The target is a DUF951 domain-containing protein from Eubacteriales.

Target sequence: MDVRIDDVLTLKKKHPCGSQAWQVLRIGADFKLRCLGCGHQIMSPRSNIEKNIRKITRDGETFSPTA

Starting nanobody (VHH), numbered sequentially along the chain: EVQLQASGGGLVQAGGSLRLSCAASGRTSRLKFMAWFRQAPGKEREFVTAIITAVGTTSYTDSVKGRFTISRDNAKNTVYLEMNSLKPEDTAVYYCATARNGAINQARVKENVDYWGQGTQVTVSS

This is the structural model for those sequences.
């Protein structure tokens, strides 16, 4: 999946703060993400995050992920 | 560079309404939030409300909840602040603000703002 630094990921599951939006801070075997609701940062395996992506917002454009 | 232009301020009687606009221009595609702050005479600039640009999540300071509504027109890179049931305590210069990084709770802190507008005066008479 083509995920880039600074993308905003809308995930299927909500963070406990109520937000579904995450900023991509780092990519690789893991993604480092910042919750846009509360600012909490996580590191999670790429495959776990990719399964949960509903939409990607990049450069003002929102689209669904493709395989 | 990002430029923010705030407009819509004015003089209104208590209980009245105003709608503020803030238009963003320049390199706007990476902005993460848009916010409104205000500064009353003799006071520090304080947070009013913010919206996450990608998903529309909002936050409000307690004193304006139920009276103020922030919204965004993505096509115009413009945010609006609908202010209803205005009180003399709402009198201030209102500044729009934005940043390339940060979450909605970080938008509440003026030191996390990357770009400020020039402000627009709102005066509420009793």
């Amino acid at each position: 999946m083509d995920v880039r630094i600074d993308d905003v990921l809308t995930l299927k599951k909500k963070h406990p703060c109520g937000s579904q939006a995450w900023q991509v801070l780092r990519i690789g075997a893991d993604f480092k993400l910042r919750c846009l609701g509360c600012g909490h940062q996580i590191m999670s395996p790429r495959s776990n995050i990719e399964k949960n992506i509903r939409k990607i917002t990049r450069d003002g454009e929102t689209f669904s992920p493709t395989a | 560079e990002v430029q923010l232009q705030a407009s819509g301020g004015g003089l209104v009687q208590a209980g009245g309404s105003l709608r503020l606009s803030c238009a963003a221009s320049g390199r706007t595609s990476r902005l993460k939030f848009m916010a409104w702050f205000r500064q009353a005479p003799g006071k520090e600039r304080e947070f009013v409300t913010a919206i996450i640009t990608a998903v529309g999540t909002t936050s409000y300071t307690d004193s304006v909840k139920g009276r103020f509504t922030i919204s965004r027109d993505n096509a115009k890179n413009t945010v609006y602040l609908e202010m209803n049931s205005l009180k003399p305590e709402d009198t201030a210069v209102y500044y729009c603000a934005t940043a390339r990084n940060g979450a909605i709770n970080q938008a509440r802190v003026k030191e996390n703002v990357d770009y400020w507008g020039q402000g627009t005066q709102v005066t509420v008479s009793s």

All structures and binding outcomes here are computed predictions, with no affinity measurements behind them.

## Mutant 1: R100Q

R100Q is predicted to be a non-event for binding. In the parent, the best design so far, CDR3 residue R100 only grazes target D6 and Q23, and glutamine does the same. The mutant adds a main-chain hydrogen bond between binder N105 and target G37, without apparent benefit. The arginine's charge seems to contribute little, and the parent is kept.

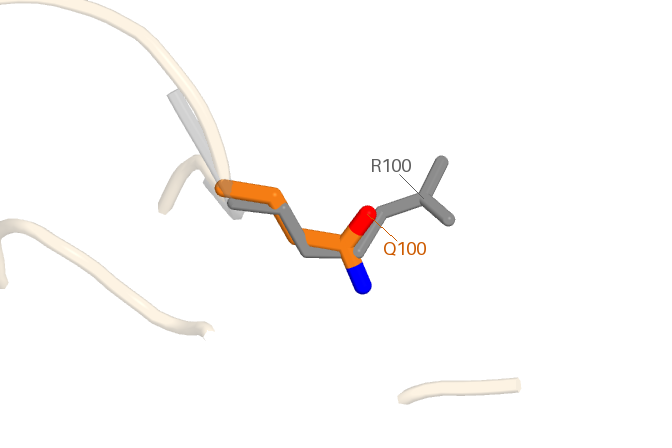
R100Q, with no target residue close enough to draw; close-ups show the old side chain in gray, the new one in orange and target residues in blue. Throughout, dashed lines are the polar contacts of just the one model drawn; the discussion ignores those that don't recur across predictions.

## Mutant 2: G102D

G102D may render the binder less potent than the parent at binding the target, according to the prediction. G102, in CDR3, lies lightly against target Q23, R34 and L36. Aspartate might seem a natural partner for R34, but the mutant cannot be placed on the target with confidence. The loop may need the small size or backbone freedom of glycine, which stays.

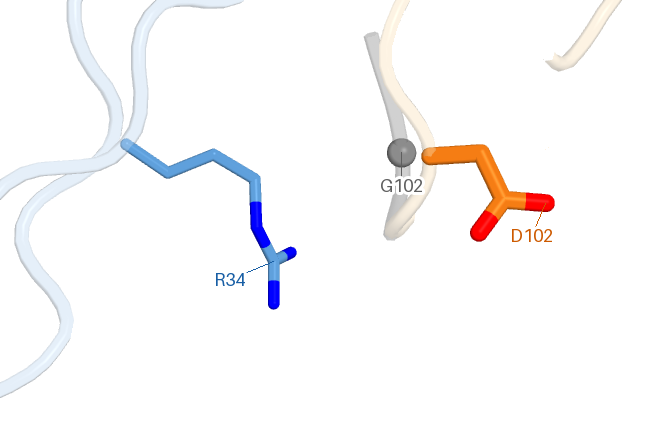
G102D beside target R34.

## Mutant 3: N105Y

N105Y is expected to weaken binding. The parent's N105, also in CDR3, brushes target G37 and C38, whereas the tyrosine mutant has no reliable binding pose. A large aromatic ring is plausibly hard to accommodate against this target loop. The mutation is dropped.

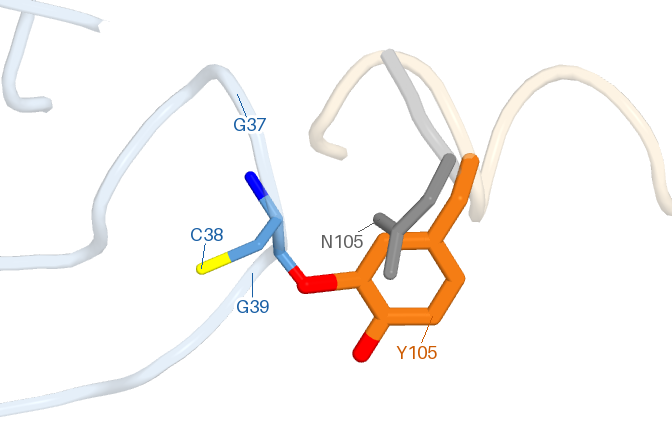
N105Y with target G37, C38 and G39.

## Mutant 4: G102Q

G102Q compared with the parent: weaker predicted binding. Glycine's light contact with target Q23, R34 and L36 again gives way to an uncertain pose. Because glutamine is neutral, negative charge is unlikely to be the whole problem with G102D, and the side chain itself may be the obstacle. G102 is retained.

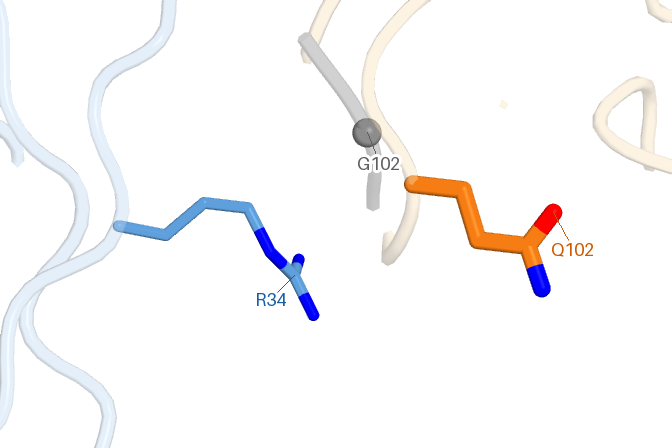
G102Q near target R34, with the mutant overlaid on the parent's pose.

## Mutant 5: T57E

T57E is a predicted gain for binding. The binder's T57, in CDR2, makes no lasting contact with the target. Glutamate rests against target S19 and forms hydrogen bonds to it and to the backbone of Q20. Its longer side chain probably brings a good hydrogen-bond acceptor within reach of a loop that threonine misses.

Elsewhere, binder K32 now packs against target L36, and binder N105 gains a main-chain hydrogen bond with target G37. This mutant becomes the parent.

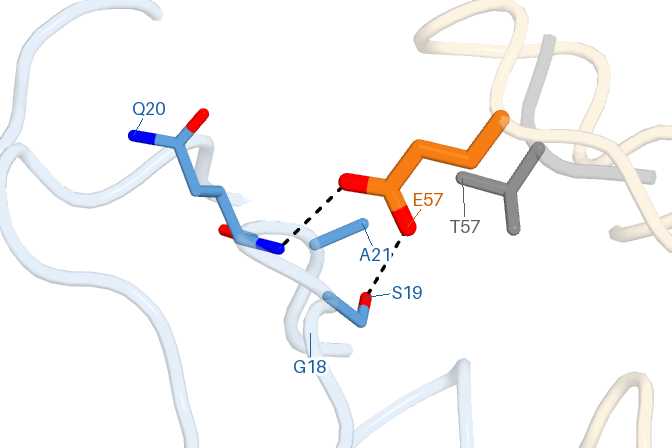
T57E with target G18, S19, Q20 and A21.

## Mutant 6: E57D, I104R and Q106I

Together, E57D, I104R and Q106I may leave the binder about as potent as the parent in predicted binding. The shorter D57 loses the hydrogen bonds to target S19 and Q20 and only skims S19. In CDR3, I104 has a main-chain hydrogen bond with target L36 and packs against G37, while R104 instead puts a positive charge near target R34. Position 106 remains marginal, shifting from target C38 and G39 to G37 and C38.

Binder K32 loses its hydrogen bond to the target D6 backbone, and binder K32 and A103 both lose their packing against L36. In exchange, binder R30 forms a salt bridge with target D59, and the G102 backbone bonds to target Q23. These changes may offset one another, but the mutations cannot be judged separately. None is carried forward.

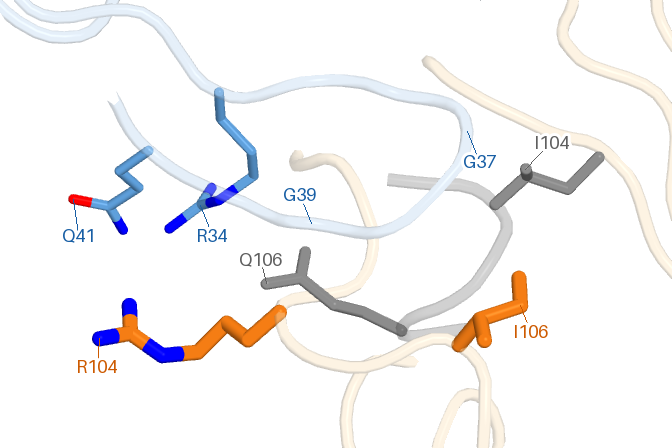
I104R and Q106I with target R34, G37, G39 and Q41, the parent overlaid on the mutant's pose.

## Mutant 7: I52N, N101Q and G102E

I52N, N101Q and G102E are together expected to weaken binding greatly. In the parent, I52 of CDR2 packs against target L36, N101 hydrogen-bonds to target Q23, and G102 grazes target R34 and L36. The mutant yields no dependable pose.

Each mutation has a plausible cost: N52 makes a hydrophobic contact polar, Q101 moves an amide farther out, and E102 adds a side chain where others have fared poorly. Their shares of the loss are unknown, and the parent stands.

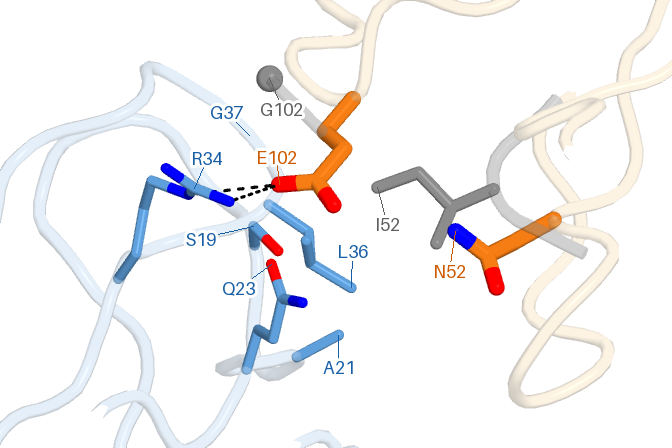
G102E and I52N with target S19, A21, Q23, R34, L36 and G37.

## Mutant 8: K32Y

K32Y compared with the parent: much stronger predicted binding. K32, in CDR1, forms a salt bridge with target D6, hydrogen-bonds to the D6 backbone and packs against V8, Q23 and L36. Tyrosine gives up the salt bridge, keeps the other contacts and adds a hydrogen bond to Q23. The backbone of binder N101 also gains a hydrogen bond to target R34.

An aromatic ring with a polar tip probably suits this mixed patch of hydrophobic and polar groups, enough to outweigh the lost charge pair. The Y32 mutant is the new parent.

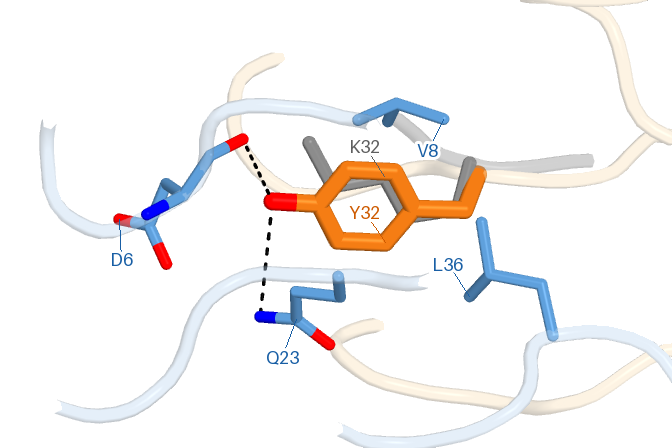
K32Y with target D6, V8, Q23 and L36.

## Mutant 9: Y32K, T58S and N105S

The combination of Y32K, T58S and N105S is a large predicted loss for binding. Lysine restores the salt bridge with target D6 and still packs against V8, Q23 and L36, but lacks tyrosine's hydrogen bonds to Q23 and the D6 backbone. Position 58, in CDR2, has no stable target contact as either residue.

S105 keeps the main-chain hydrogen bond with target G37, but trades asparagine's other contacts with G37 for a hydrogen bond to the C38 backbone. Binder N101 loses its bond to target R34, and I104 its packing against G37. Undoing K32Y is a likely contributor, although it is not tested alone here. The parent keeps Y32.

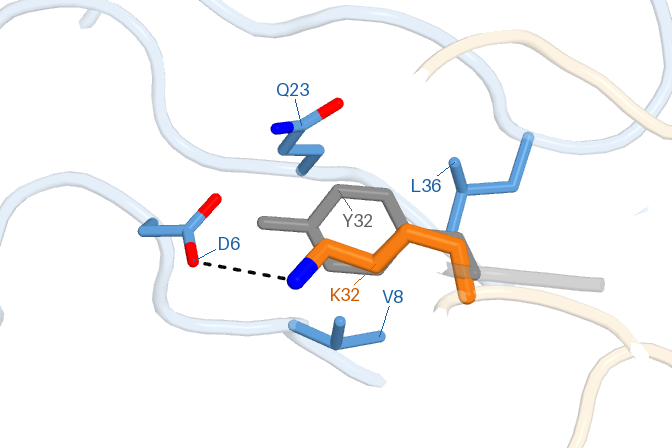
Y32K with target D6, V8, Q23 and L36.

## Mutant 10: N101W

N101W may render the binder far less potent than the parent, as modelled. N101 hydrogen-bonds to target Q23 and, through its backbone, to R34. Tryptophan packs against R34 but makes neither bond. Stacking an indole on arginine is often favorable, yet here it seems a poor substitute for a small, well-placed amide. N101 stays.

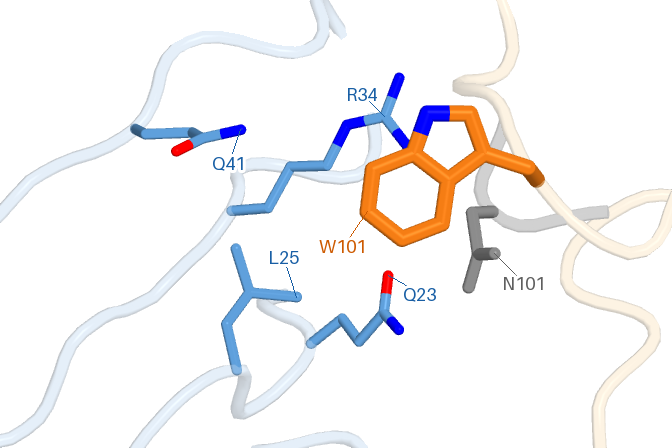
N101W with target Q23, L25, R34 and Q41.

## Mutant 11: I104W

I104W is expected to weaken binding sharply. I104 forms a main-chain hydrogen bond with target L36 and packs against G37, whereas tryptophan makes only glancing contact with either. The hydrogen bond from binder N101 to target Q23 also disappears.

The broad, rigid ring may hold this stretch of CDR3 out of position, so that even a backbone contact suffers. The mutation is discarded.

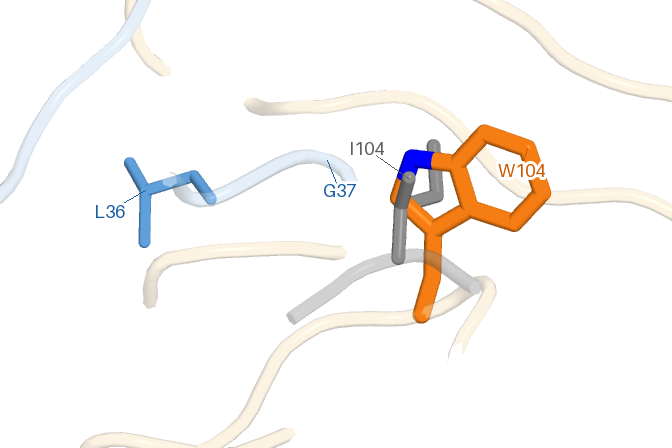
I104W with target L36 and G37.

## Mutant 12: E57P

E57P compared with the parent: much weaker predicted binding. E57 packs against target S19 and hydrogen-bonds to S19 and the Q20 backbone, while the proline mutant has no trustworthy pose. Proline's side chain cannot make those bonds, but threonine also lacks them and still gives a defined complex. Proline's constrained backbone may therefore distort CDR2 as well. E57 is kept.

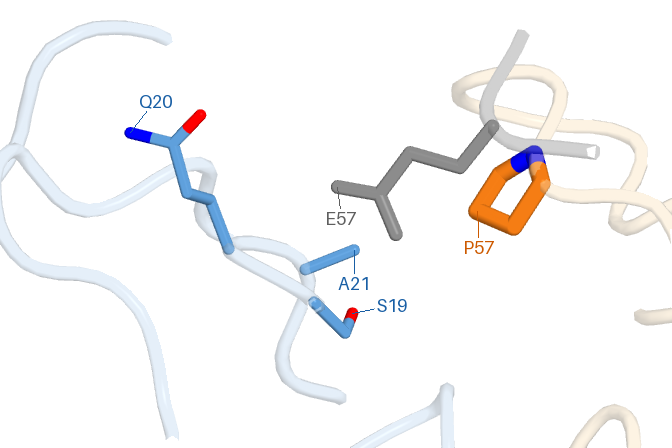
E57P with target S19, Q20 and A21.

## Mutant 13: A54T

A54T is a large predicted loss for binding. A54, in CDR2, packs against V8 and T57 of the target, and threonine touches the same residues, so the contacts do not explain the result. One possibility is that a branched, polar side chain fits poorly where a methyl group suffices. The parent retains A54.

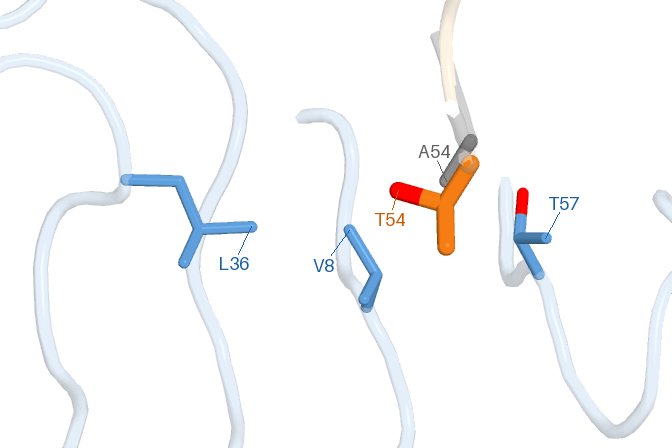
Binder mutation A54T with target V8, L36 and T57.

## Mutant 14: Y32K, A99G and N105S

Y32K, A99G and N105S together may render the binder more potent than the parent in predicted binding. K32 regains the salt bridge with target D6 and packs against V8 and Q23, giving up tyrosine's hydrogen bonds and its contact with L36. S105 keeps only the main-chain bond with target G37. Position 99, in CDR3, has no steady target contact before or after.

The backbones of binder R100 and G102 now hydrogen-bond to target Q23, and binder S29 packs against target D59. Lost are the packing of binder R30 against D6, the packing of I104 against G37 and the bond from N101 to R34.

Mutant 9 shares Y32K and N105S but carries T58S in place of A99G. The contrast suggests that G99 may let CDR3 settle its backbone against Q23, although T58S could also account for part of the difference. All three mutations pass into the new parent.

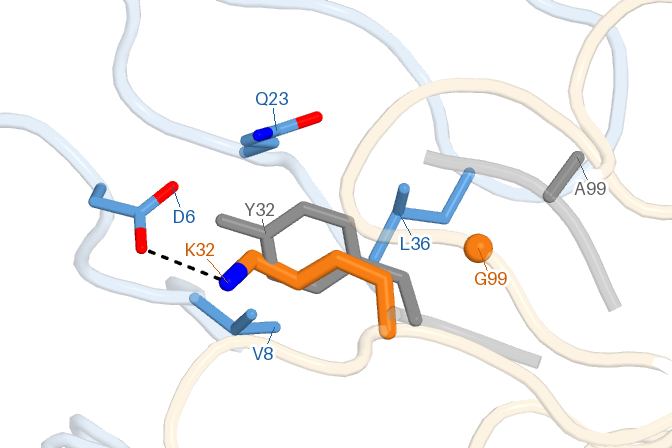
Y32K and A99G with target D6, V8, Q23 and L36.

## Mutant 15: V113L

V113L is expected to weaken binding substantially. Neither residue at this CDR3 position makes sustained contact with the target, yet the interface shifts. Binder K32 gains a hydrogen bond to the target D6 backbone and packing against L36, and I104 packs against target G37. Meanwhile, binder S29 leaves target D59, and both N101 and the R100 backbone lose their bonds to target Q23.

V113 may support the loop shape that presents these groups to Q23. It is retained.

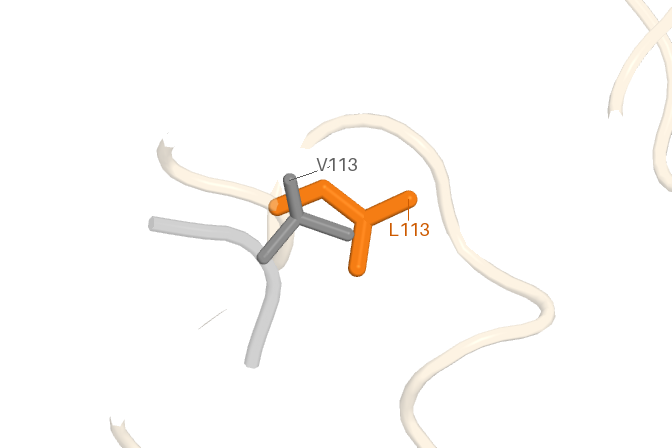
V113L, with no target residue near enough to be drawn.

## Mutant 16: T58S

T58S compared with the parent: equivalent predicted binding. Neither threonine nor serine engages the target steadily, and the parent is unchanged.

This mutant is nonetheless informative, because it differs from mutant 9 only in having G99 rather than A99. It matches the present parent, whereas mutant 9 falls far below an earlier one. A99G is therefore responsible for a large predicted gain in this background, presumably through loop conformation.

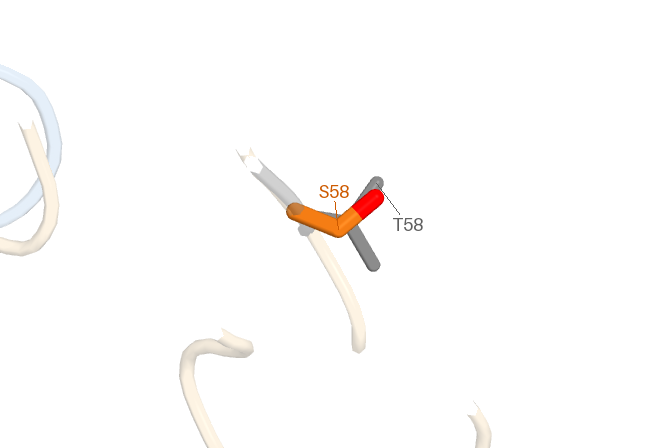
T58S, with no target residue close enough to appear.

## Mutant 17: S29R, E57T and S105N

The combination of S29R, E57T and S105N is a predicted loss for binding. In CDR1, R29 keeps serine's packing against target D59 and adds a main-chain hydrogen bond with G60, while binder R30 gains a salt bridge with D59. N105 keeps the main-chain bond with target G37 and adds packing against C38. Binder T57, however, loses glutamate's contacts with target S19 and Q20.

Given mutant 5, removing E57 is the likeliest cause, though it is not isolated here. The added contacts do not compensate, and the parent stands.

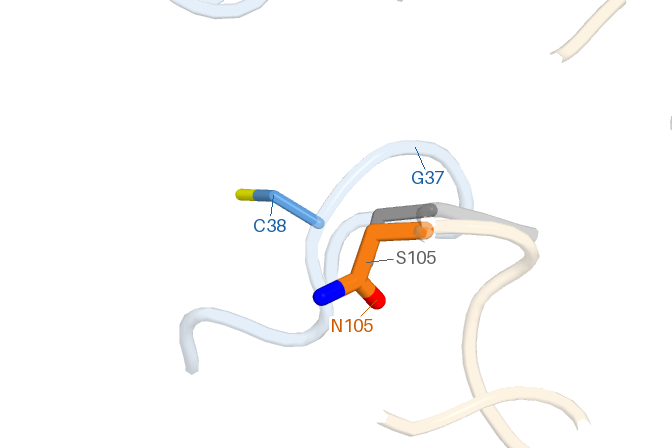
S105N with target G37 and C38.

## Mutant 18: G102R

G102R may render the binder far less potent than the parent, by prediction. The G102 backbone hydrogen-bonds to target Q23, and with arginine no convincing pose emerges. Repulsion from target R34 could contribute, but acidic and neutral replacements also fare poorly. A need for glycine's size or flexibility fits all these cases, and G102 stays.

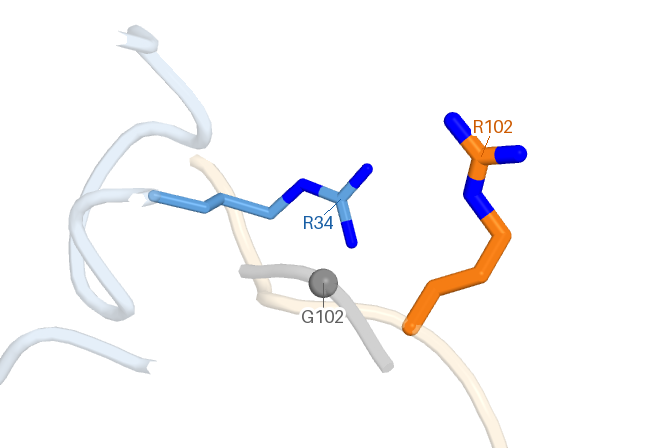
G102R beside target R34.

## The final design

The best design is mutant 14, which differs from the starting nanobody by T57E, A99G and N105S. It is predicted to bind much more strongly than the start, with a confidently modelled interface.

Final sequence: EVQLQASGGGLVQAGGSLRLSCAASGRTSRLKFMAWFRQAPGKEREFVTAIITAVGETSYTDSVKGRFTISRDNAKNTVYLEMNSLKPEDTAVYYCATGRNGAISQARVKENVDYWGQGTQVTVSS

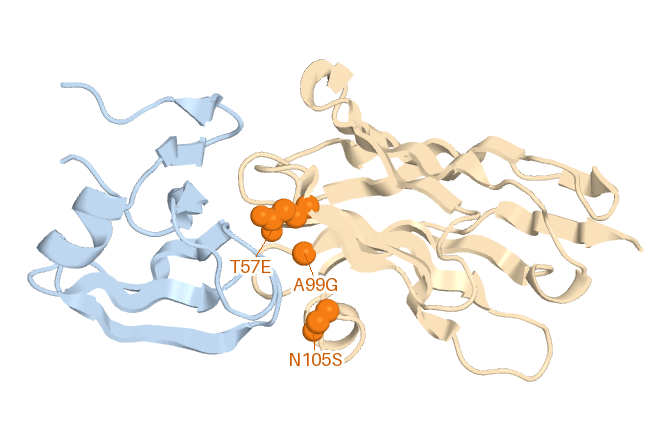
The whole final complex, with the target in pale blue, the binder in pale orange and the side chains that differ from the start as orange spheres.

## What the target asks of a binder

The predictions favor a CDR3 that binds largely through its backbone. Binder R100 and G102 offer main-chain groups to target Q23, which also bonds to the small amide of N101. A103 packs against target L36 and C38, while I104 and a small polar residue at 105 pair their backbones with L36 and G37. Glycine is preferred at 102, and G99 and V113 appear to support the loop without steady target contact.

In CDR2, the predictions favor glutamate at 57, long enough to hydrogen-bond to target S19 and Q20. Compact hydrophobic residues cover the neighboring surface: I52 against target A21 and L36, A54 against target V8 and T57, and V55 against target T10 and A21.

In CDR1, S29 rests against target D59, and position 32 needs to span target D6, V8 and Q23. Tyrosine is favored there alongside A99 and N105. Lysine, with its salt bridge to D6, serves in the final design, and tyrosine is untested with G99.

The predictions argue against replacing G102, against large aromatic residues at 101, 104 or 105, and against proline at 57. Even the modest enlargements A54T and V113L carry heavy predicted costs, so similar chemistry or distance from the target is no assurance that a mutation will be tolerated.